Mutating an antibody Fv against endothelial lipase

The target was endothelial lipase from Obtectomera, possibly a single domain of it: MNHNTYWLYTRENMYESQELRMNDPDSLTKSNFNVSKNTVFVVHGWKGNGTNTISRILTSAFLSDGDVNVIVVDYSTNADLMYILAMEAVNQVGEFLGLFIDWLNTFGMSYETTHLVGFSLGAHVVGLAGRFCNGAIKRITALDPAGPLWYDNENRIQNTDADYVEVIHTNMLLFGFDGKIGDADFYPNGGIFMPECSINACSHSISYIYMAQ

The starting Fv, with its heavy chain (HC) and light chain (LC) each numbered sequentially, was: VH: EVQLQESGPSLVKPSQTLSLTCSVTGDKKGGGERSWIRKFPGNKLEYMGYIGYSGSTKYHPSLKSRISITRDTSKNQHYLQLSSVTTEDTATYYCANKNLDYWGEGTLVTVSA VL: DIVLTQSPATLSVTPGDSVSLSCRASQSVDYRLHWYQQKSHESPRLLIKYTYALQSGIPSRFSGSGSGTDFTLSINSVETEDFGMYFCQQSQSFPYTFGGGTKLEIK

Predicted starting complex, target first:
């Protein structure tokens, strides 16, 4: 079952989302989506949603940096499940995101101008979506990909999931994945614990703050 | 554009081991998930198995005792070995990626005395 | 193992006709049902993945529909290049399996 919802933000509607619905061309044509602009997808983590801190911060940062389409993916129906169940649902979430990306491509959105950004569990979602699109997506940025139960999981994000895969590691030994994944892996302060933080949940989450900067 | 090409003998005697190589070109990074499929006389297709990103394999239960899929990522090749063949193993063999987006040209292997 | 039953086994049509090919699964495959075309002396070619997703380079006259156990490949206004074998394939449960095929031939 597809429970993903997709929320468009552009410089013309920075504070008022516009829902894009797969196979509903009117939702796209009545929106501010511009096929000639670069498109950034923002995918939250476990227990997240389309209006949480990562979704808001990254949307604001990208719109400040450029005149782009920002599509916030809300998979909260599946992300709200117990971790193991949410983790298992990532396959279907990623497949549906890939189908949505392909649908936008039929209206002219280029894979070469598409950037997927995923935090924690969402890092694996964007990996799977990229794989669904045969690695044609230009860029994936993975923000402290979820570690627990992912080390030997064939469905985890891989460097082949896009033309360029970059990873920011901030809490490798607990919430984040411990190991090299992308074409480029970045390890702020060694990738384990961030000095601005007093707890591991903060170190995990600060990854999207670093990305926004 | 990704291209896959099977190579190996076209005739194998019963009880021997069938060995095929798949060479892959045109993929930007190589090293993806790879599979083998065969098509029997009469148009029946069988997904024989795959090798995943980690090198782990999954094999069709009916072949599990006789099949081995391996790879050499430095050469961007993967290999099929099917032991103890019988005439029932006569088929056109295809290599592909795991999800069957890209197929090789296929090679007919006849098992005959 | 999930058995995929394709019908009809052979479909004879005149170019310009619109046709539907059926694939029925012995148990639910959700949306993980894919369609391939194989012409004489060629390897199979992916037409549609995940029930609906038309692959790059495949003409828009091809479409897919269905869910669960019942799936359809539709060809609107068959062209001479469309004659050949059509197979469905499921990736819901390993071993992944194929249907027996439908031969689309000129009347």
């Amino acid at each position: 079952m597809n429970h993903n919802t997709y929320w468009l933000y552009t410089r013309e509607n920075m504070y008022e989302s516009q829902e894009l619905r797969m196979n509903d061309p009117d939702s796209l044509t009545k929106s501010n989506f511009n096929v000639s602009k670069n498109t950034v997808f923002v995918v939250h983590g476990w227990k997240g949603n389309g209006t949480n801190t990562i979704s808001r911060i990254l949307t604001s940062a990208f719109l400040s940096d450029g005149d782009v389409n920002v599509i916030v993916v809300d998979y909260s129906t599946n992300a709200d499940l117990m971790y193991i169940l949410a983790m298992e649902a990532v396959n279907q979430v990623g497949e549906f995101l890939g189908l949505f990306i392909d649908w936008l491509n039929t209206f002219g959105m280029s894979y070469e101008t598409t950037h997927l950004v995923g935090f924690s569990l969402g890092a694996h979602v964007v990996g799977l979506a990229g794989r669904f699109c045969n690695g044609a997506i230009k860029r994936i940025t993975a923000l402290d990909p979820a570690g627990p139960l992912w080390y030997d999981n064939e469905n985890r994000i891989q460097n082949t999931d896009a033309d360029y895969v970059e990873v920011i590691h901030t809490n490798m030994l607990l919430f984040g994945f411990d190991g090299k994944i992308g074409d480029a892996d970045f390890y702020p302060n060694g990738g384990i614990f961030m000095p601005e933080c007093s707890i591991n949940a903060c170190s995990h989450s600060i990854s999207y703050i670093y990305m926004a900067q | 554009e990704v291209q896959l090409q099977e190579s190996g003998p076209s005739l194998v005697k019963p009880s021997q081991t069938l060995s095929l190589t798949c060479s892959v070109t045109g993929d930007k990074k190589g090293g993806g998930e790879r599979s083998w499929i065969r098509k029997f006389p009469g148009n029946k297709l069988e997904y024989m198995g795959y090798i995943g990103y980690s090198g782990s394999t999954k094999y069709h239960p009916s072949l599990k005792s006789r099949i081995s899929i391996t790879r050499d990522t430095s050469k961007n090749q993967h290999y099929l070995q099917l032991s103890s063949v019988t005439t029932e193993d006569t088929a056109t063999y295809y290599c592909a990626n795991k999800n069957l987006d890209y197929w090789g040209e296929g090679t007919l292997v006849t098992v005959s005395a | 193992d999930i058995v995929l039953t394709q019908s009809p086994a052979t479909l004879s049509v005149t170019p310009g006709d619109s046709v539907s090919l059926s694939c029925r699964a012995s148990q639910s495959v959700d949306y993980r049902l894919h369609w391939y075309q194989q012409k004489s002396h060629e390897s199979p070619r992916l037409l549609i993945k995940y029930t609906y997703a038309l692959q790059s380079g495949i003409p828009s006259r091809f479409s897919g529909s269905g869910s669960g156990t019942d799936f359809t490949l539709s060809i609107n206004s068959v062209e001479t290049e469309d004659f050949g074998m059509y197979f469905c394939q499921q990736s819901q449960s390993f071993p992944y399996t194929f249907g027996g095929g439908t031969k689309l031939e000129i009347k």

All structures and outcomes here were computed, so they describe the predicted quality of an interface that no experiment has tested.

Step 1. HC Tyr102→His/LC Tyr50→Trp ranked far worse than the starting design, which remained the parent. In CDR-L2, LC Tyr50 had hydrogen-bonded to target Glu95 and packed against it, Leu99 and Phe132, whereas HC Tyr102 in CDR-H3 only grazed target Asn134. The variant could not be placed reliably on the target. Tryptophan is bulkier and lacks the hydroxyl, making the LC mutation the likelier cause, although the pair was not separated.

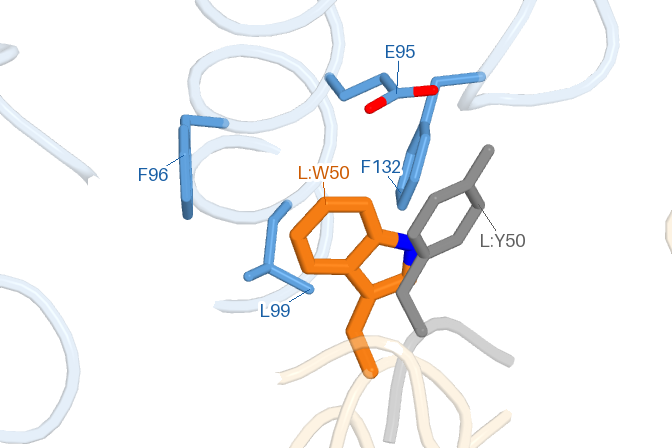
LC Tyr50→Trp near target Glu95, Phe96, Leu99 and Phe132, with the old side chain gray, the new one orange and target residues blue. Throughout, dashed lines are the polar contacts of just the one model drawn; the text counts only contacts that most of the models share.

Step 2. HC Tyr53→Phe was predicted to be tolerated, ranking about level with the parent, which was kept. This CDR-H2 tyrosine had packed on target Gln158 and Thr160, hydrogen-bonded to Thr160 and made a backbone hydrogen bond to Glu154. Phenylalanine retained only the Gln158 packing, and neighboring HC Ser54 also lost its bonds to Glu154. These polar contacts apparently contributed little, perhaps because water could replace them.

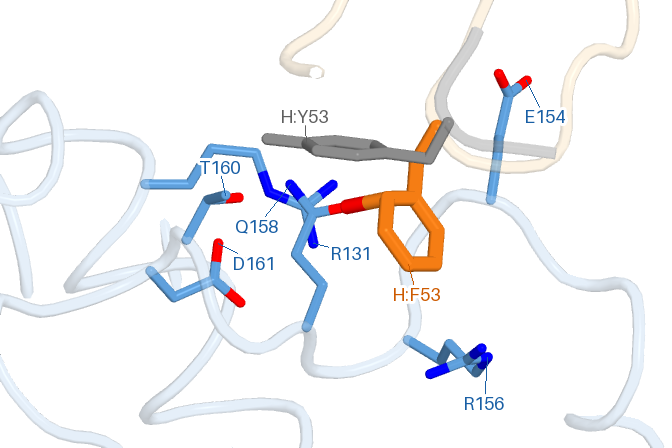
HC Tyr53→Phe beside target Glu154, Gln158 and Thr160.

Step 3. HC Lys28→His/LC Lys49→Gly was predicted to be severely damaging and was discarded. HC Lys28 in CDR-H1 had formed a salt bridge with target Asp163, while the framework residue LC Lys49 lay against target Phe132 and hydrogen-bonded to its backbone. No trustworthy pose emerged for the variant. Histidine is shorter and mostly neutral, and glycine has no side chain, so either loss could have mattered.

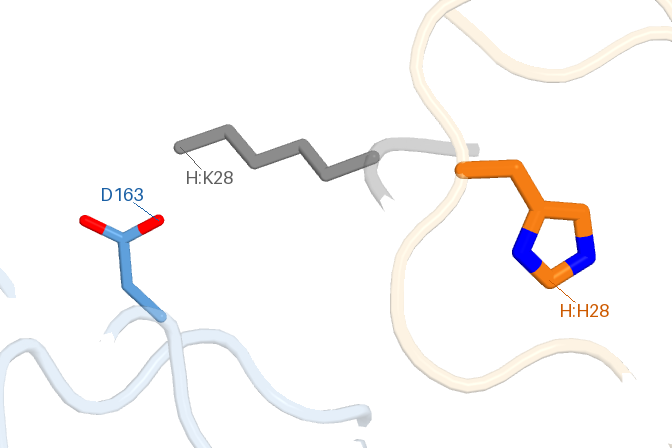
HC Lys28→His near target Asp163, with the variant laid onto the parent's pose.

Step 4. With LC Tyr50→Asp/LC Ala53→Val, the design ranked far worse, and the parent stood. Both positions lie in CDR-L2, where Ala53 had just reached target Leu99. The binding pose became uncertain, leaving no new contacts to read. Aspartate would remove the ring lying on target Leu99 and Phe132 and bring a negative charge toward Glu95, a plausible explanation, though valine may have contributed.

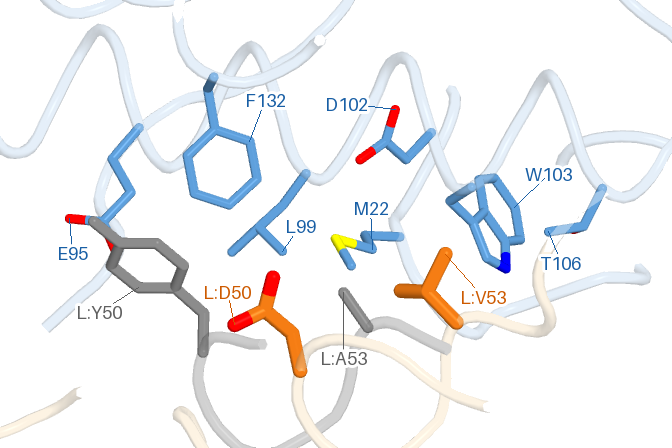
LC Tyr50→Asp/LC Ala53→Val among target Glu95, Leu99, Asp102, Trp103 and Phe132.

Step 5. HC Tyr53→His/LC Tyr52→Trp ranked better and became the parent. LC Tyr52 in CDR-L2 had made no lasting contact, but the larger tryptophan reached target Met22, Asn23 and Leu99. HC His53 packed on and hydrogen-bonded to target Gln158, while the CDR-H2 bonds to Glu154 and Thr160 disappeared, as in step 2. Burying more surface under the indole could explain the gain, but the histidine may share the credit.

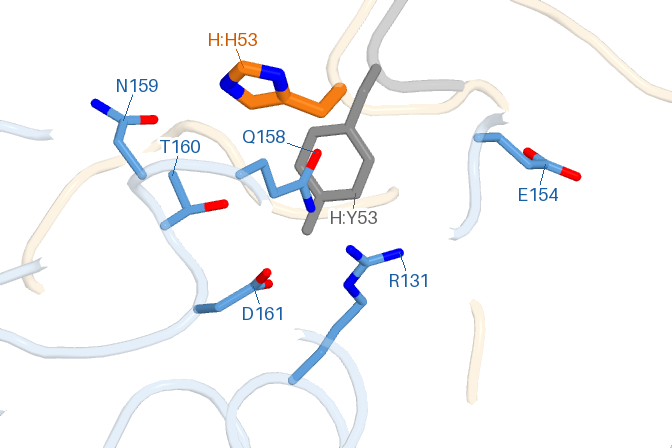
HC Tyr53→His beside target Glu154, Gln158 and Thr160.

Step 6. HC Lys28→Arg/LC Arg32→Leu was predicted to be strongly damaging and was not retained. In the new parent, HC Lys28 paired with target Glu112, and LC Arg32 in CDR-L1 formed a salt bridge with target Glu95. The variant had no dependable pose. The HC mutation conserved its charge, whereas leucine cannot pair with a carboxylate, so suspicion fell mainly on the LC mutation.

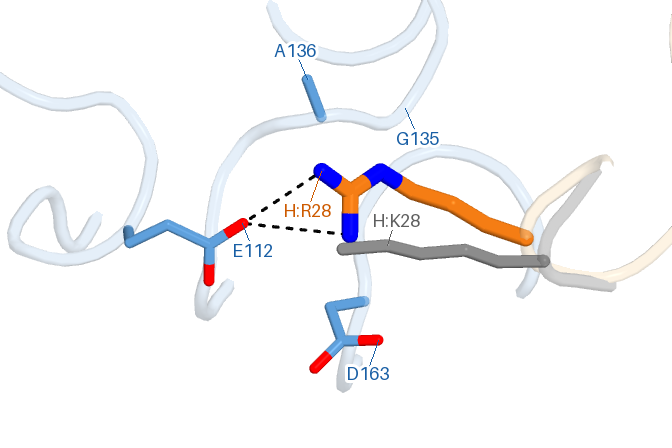
HC Lys28→Arg near target Glu112, Ala136 and Asp163.

Step 7. HC Asn99→Arg was predicted to be advantageous and was carried forward. The CDR-H3 asparagine had no stable contact with the target; the longer arginine just reached target Arg131 and Phe132, and HC Lys28 gained packing on target Asp163. As a single mutation, it could take the credit, but such light contacts hardly explained why. Extra positive charge may have suited this generally acidic surface.

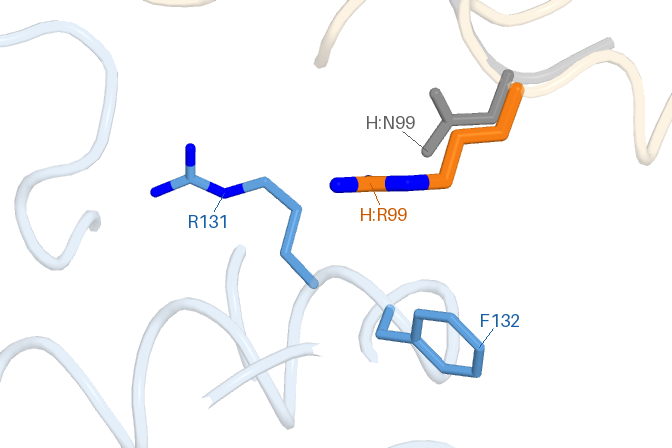
HC Asn99→Arg beside target Arg131 and Phe132.

Step 8. LC Arg32→Lys/LC Ala53→Pro ranked far below the parent and was dropped. Lysine kept the salt bridge with target Glu95, and proline packed on target Leu99. HC Arg99 gained a salt bridge with Glu95 and LC Lys49 a hydrogen bond to the target's Phe132 backbone, although LC Tyr31 lost its hydrogen bond to Glu95. These contacts did not account for so large a fall. Proline may have strained CDR-L2, or lysine may have been a poor stand-in for arginine's broad guanidinium group.

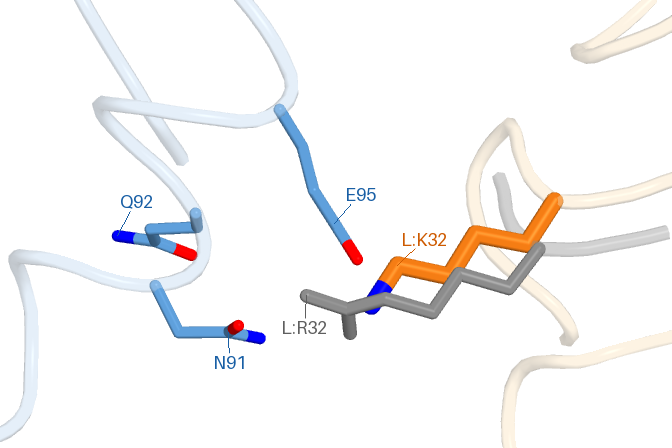
LC Arg32→Lys near target Asn91, Gln92 and Glu95.

Step 9. HC Lys28→Arg/LC Trp52→Phe left the ranking essentially unchanged, so the parent was kept. HC Lys28 had bridged to target Glu112 and packed on Asp163; arginine formed salt bridges with both and packed on Ala136. The smaller LC Phe52 held on to target Met22 but lost Asn23 and Leu99. A gain may have offset a loss, or both may have been minor. That arginine was tolerated here pointed further toward LC Leu32 as the problem in step 6.

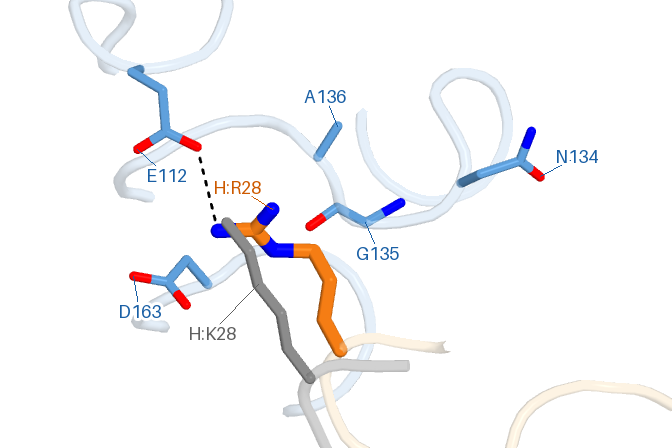
HC Lys28→Arg among target Glu112, Ala136 and Asp163.

Step 10. For HC Ser56→Gln/LC Arg32→Thr, the prediction was severe damage, and the parent stayed. In CDR-H2, glutamine merely brushed target Glu154, as serine had. The short, neutral LC Thr32 lost the salt bridge with target Glu95 and found no replacement, and LC Trp52 slipped off target Leu99. The missing charge pair was the most evident cause, consistent with step 6.

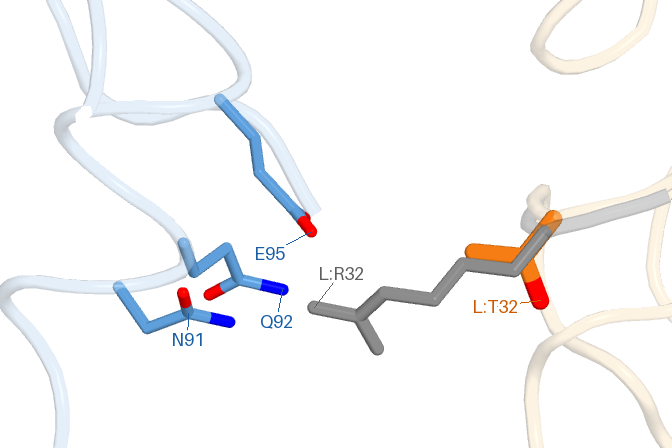
LC Arg32→Thr near target Asn91, Gln92 and Glu95.

Step 11. HC Arg99→Gly/HC Tyr102→Ser ranked much worse and was set aside. Arg99 had lightly touched target Arg131 and Phe132, and Tyr102 had packed on target Asn134. Neither small replacement kept a steady contact, and a new hydrogen bond from HC Ser56 to target Glu154 did not compensate. CDR-H3 probably needed side chains large enough to reach the target, and glycine may also have loosened the loop.

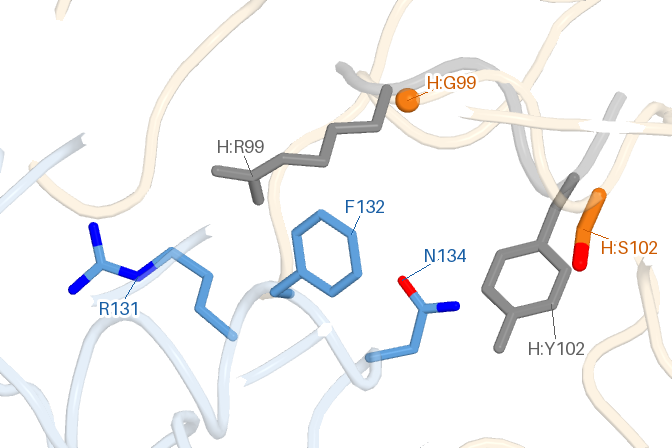
HC Arg99→Gly/HC Tyr102→Ser beside target Arg131, Phe132 and Asn134.

Step 12. LC Tyr50→Gln/LC Ala53→Asp was predicted to be highly damaging and went no further. Glutamine still packed on target Leu99 and Phe132 but lost tyrosine's contact with Glu95. Aspartate packed on target Leu99 and Asp102, placing like charges close together, and LC Trp52 lost target Met22. Gains elsewhere, including a salt bridge from HC Lys28 to target Asp163, were not enough. Repulsion and the loss of the aromatic ring were both plausible causes.

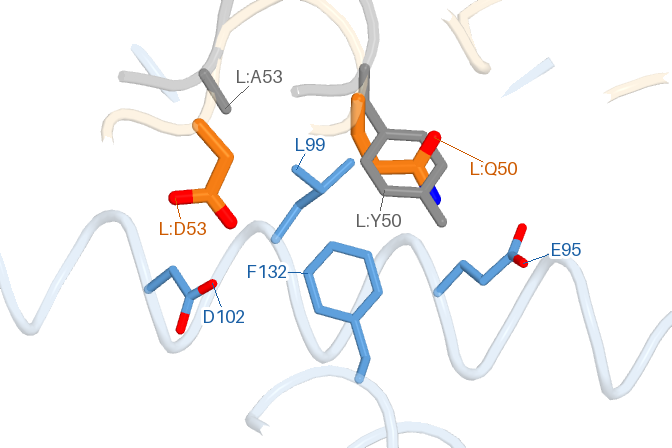
LC Tyr50→Gln/LC Ala53→Asp among target Glu95, Leu99, Asp102 and Phe132.

Step 13. HC Lys28→Asp/HC Asn97→Thr ranked worse, leaving the parent in place. Reversing the charge at HC 28 removed the salt bridge with target Glu112 and the packing on Asp163, as expected for an acid facing acids. In CDR-H3, threonine lost asparagine's faint contact with target Asn134. An unfavorable approach of HC Glu33 to target Glu154 also vanished, which may have softened the decline.

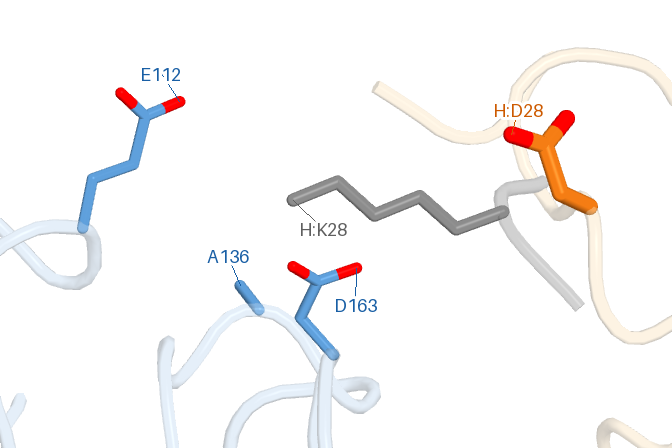
HC Lys28→Asp near target Glu112, Ala136 and Asp163.

Step 14. HC Tyr50→Asn/HC Asn97→Val ranked far worse and was also discarded. Tyr50 in CDR-H2 had only skimmed target Glu154, and Asn97 target Asn134; both replacements lost touch. HC Tyr102 left Asn134 and HC Lys28 left target Asp163, although HC Lys98 now packed on Asn134, HC Ser54 bonded to Glu154, and HC Glu33 no longer crowded that acid. The direct losses seemed too small for the outcome, suggesting an indirect effect on loop shape.

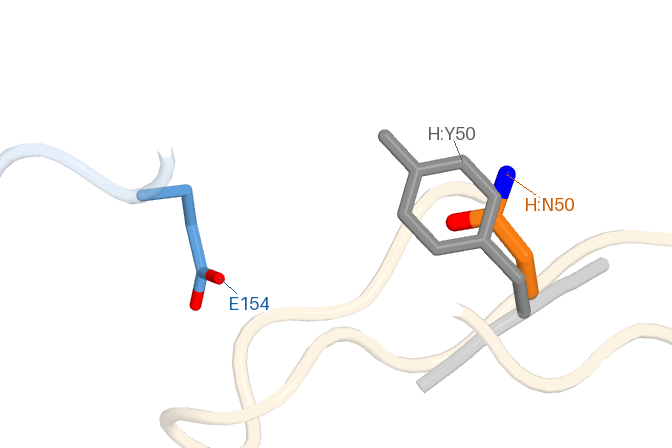
HC Tyr50→Asn near target Glu154.

Step 15. HC Tyr50→Asp/LC Ala53→Leu was predicted to be advantageous and became the parent. Where alanine had scarcely reached target Leu99, leucine packed on Asp102 and Trp103, and LC Trp52 shifted from Leu99 to Trp103. HC Asp50 made no steady contact, but HC Glu33 moved away from target Glu154 to pack on Arg131, and HC Ser56 packed on Glu154. LC Tyr31 lost its bond to target Glu95. Better hydrophobic packing and relieved repulsion could each have helped. Since HC Tyr50 proved dispensable here, HC Val97 looked more suspect in step 14.

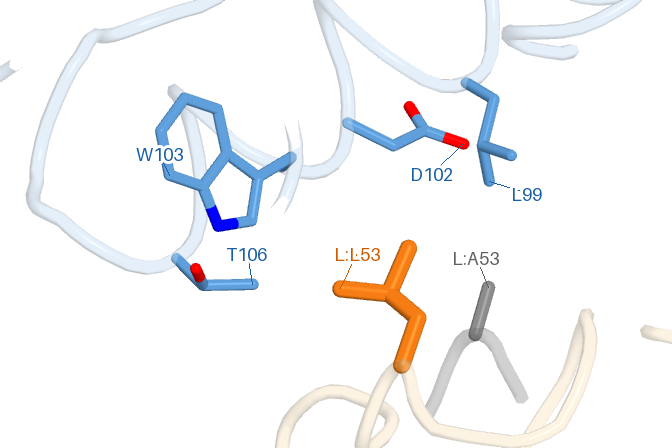
LC Ala53→Leu among target Leu99, Asp102, Trp103 and Thr106.

Step 16. LC Lys49→Arg/LC Tyr50→Ser ranked far worse than this parent and was rejected. Arginine preserved lysine's salt bridge with target Asp102 and its packing on Phe132. Serine, however, gave up tyrosine's hydrogen bond to target Glu95 and its packing on Glu95 and Phe132, and only grazed Leu99. HC Arg99 traded its Phe132 packing for a bond to that residue's backbone and a salt bridge with Asp102. The added polar contacts apparently could not replace the ring.

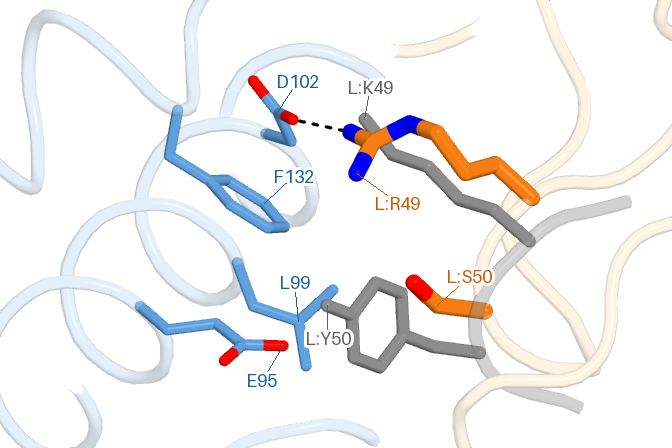
LC Lys49→Arg/LC Tyr50→Ser among target Glu95, Leu99, Asp102 and Phe132.

Step 17. HC Lys28→Tyr/LC Arg32→Asn was predicted to be very damaging, and the parent was retained. HC Lys28 had formed salt bridges with target Glu112 and Asp163, and LC Arg32 with target Glu95. With both made neutral, no convincing pose was found, probably because charge pairing was lost in separate parts of the interface at once.

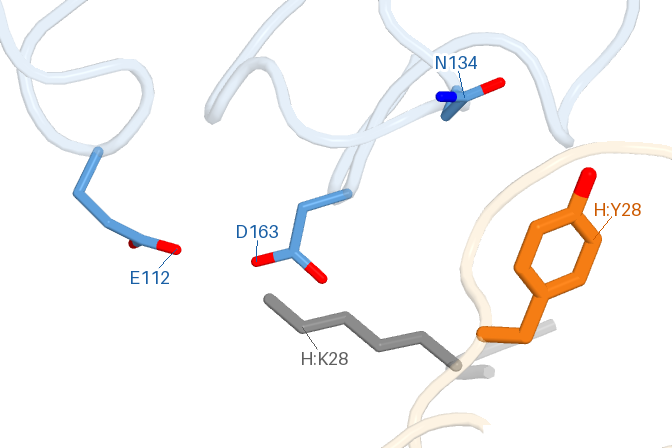
HC Lys28→Tyr near target Glu112, Asn134 and Asp163, with the variant laid onto the parent's pose.

The best design was the one from step 15, carrying HC Tyr50→Asp/HC Tyr53→His/HC Asn99→Arg/LC Tyr52→Trp/LC Ala53→Leu. It ranked far better than the start, and its interface was predicted with confidence.

Its sequence was: VH: EVQLQESGPSLVKPSQTLSLTCSVTGDKKGGGERSWIRKFPGNKLEYMGDIGHSGSTKYHPSLKSRISITRDTSKNQHYLQLSSVTTEDTATYYCANKRLDYWGEGTLVTVSA VL: DIVLTQSPATLSVTPGDSVSLSCRASQSVDYRLHWYQQKSHESPRLLIKYTWLLQSGIPSRFSGSGSGTDFTLSINSVETEDFGMYFCQQSQSFPYTFGGGTKLEIK

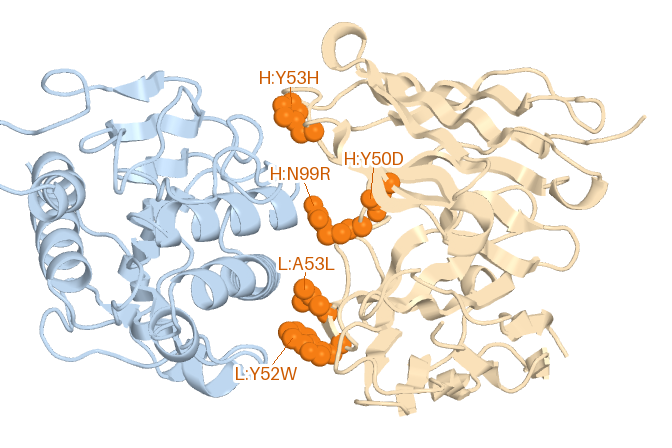
The whole final complex, with the target pale blue, the binder pale orange and the side chains that differ from the start as orange spheres.

The predictions favored positive side chains facing the target's acids: arginine at LC 32 for Glu95, lysine at LC 49 for Asp102, and lysine or arginine at HC 28 for Glu112 and Asp163. HC Lys29, never mutated, bridged to target Asp183 and bonded to the backbone of Asn159, Ala162 and Asp163. In CDR-H3, arginine was preferred at HC 99, against target Arg131 and Phe132, while HC Asn97 and Asp101 hydrogen-bonded to target Asn134.

On the target's helical face, they favored tyrosine at LC 50, covering Leu99 and Phe132 while bonding to Glu95. Beside it, an aromatic at LC 52 and leucine at LC 53 suited the patch around target Met22 and Trp103. HC 53 was more permissive, with tyrosine, phenylalanine and histidine all packing on target Gln158.

The predictions argued against replacing LC Tyr50 or LC Arg32, removing the positive charge at HC 28, shrinking the CDR-H3 side chains, or putting proline or an acid at LC 53. Those warnings all came from paired mutations, so they were firmest for LC Tyr50 and LC Arg32, where every replacement tried belonged to a design that ranked far worse.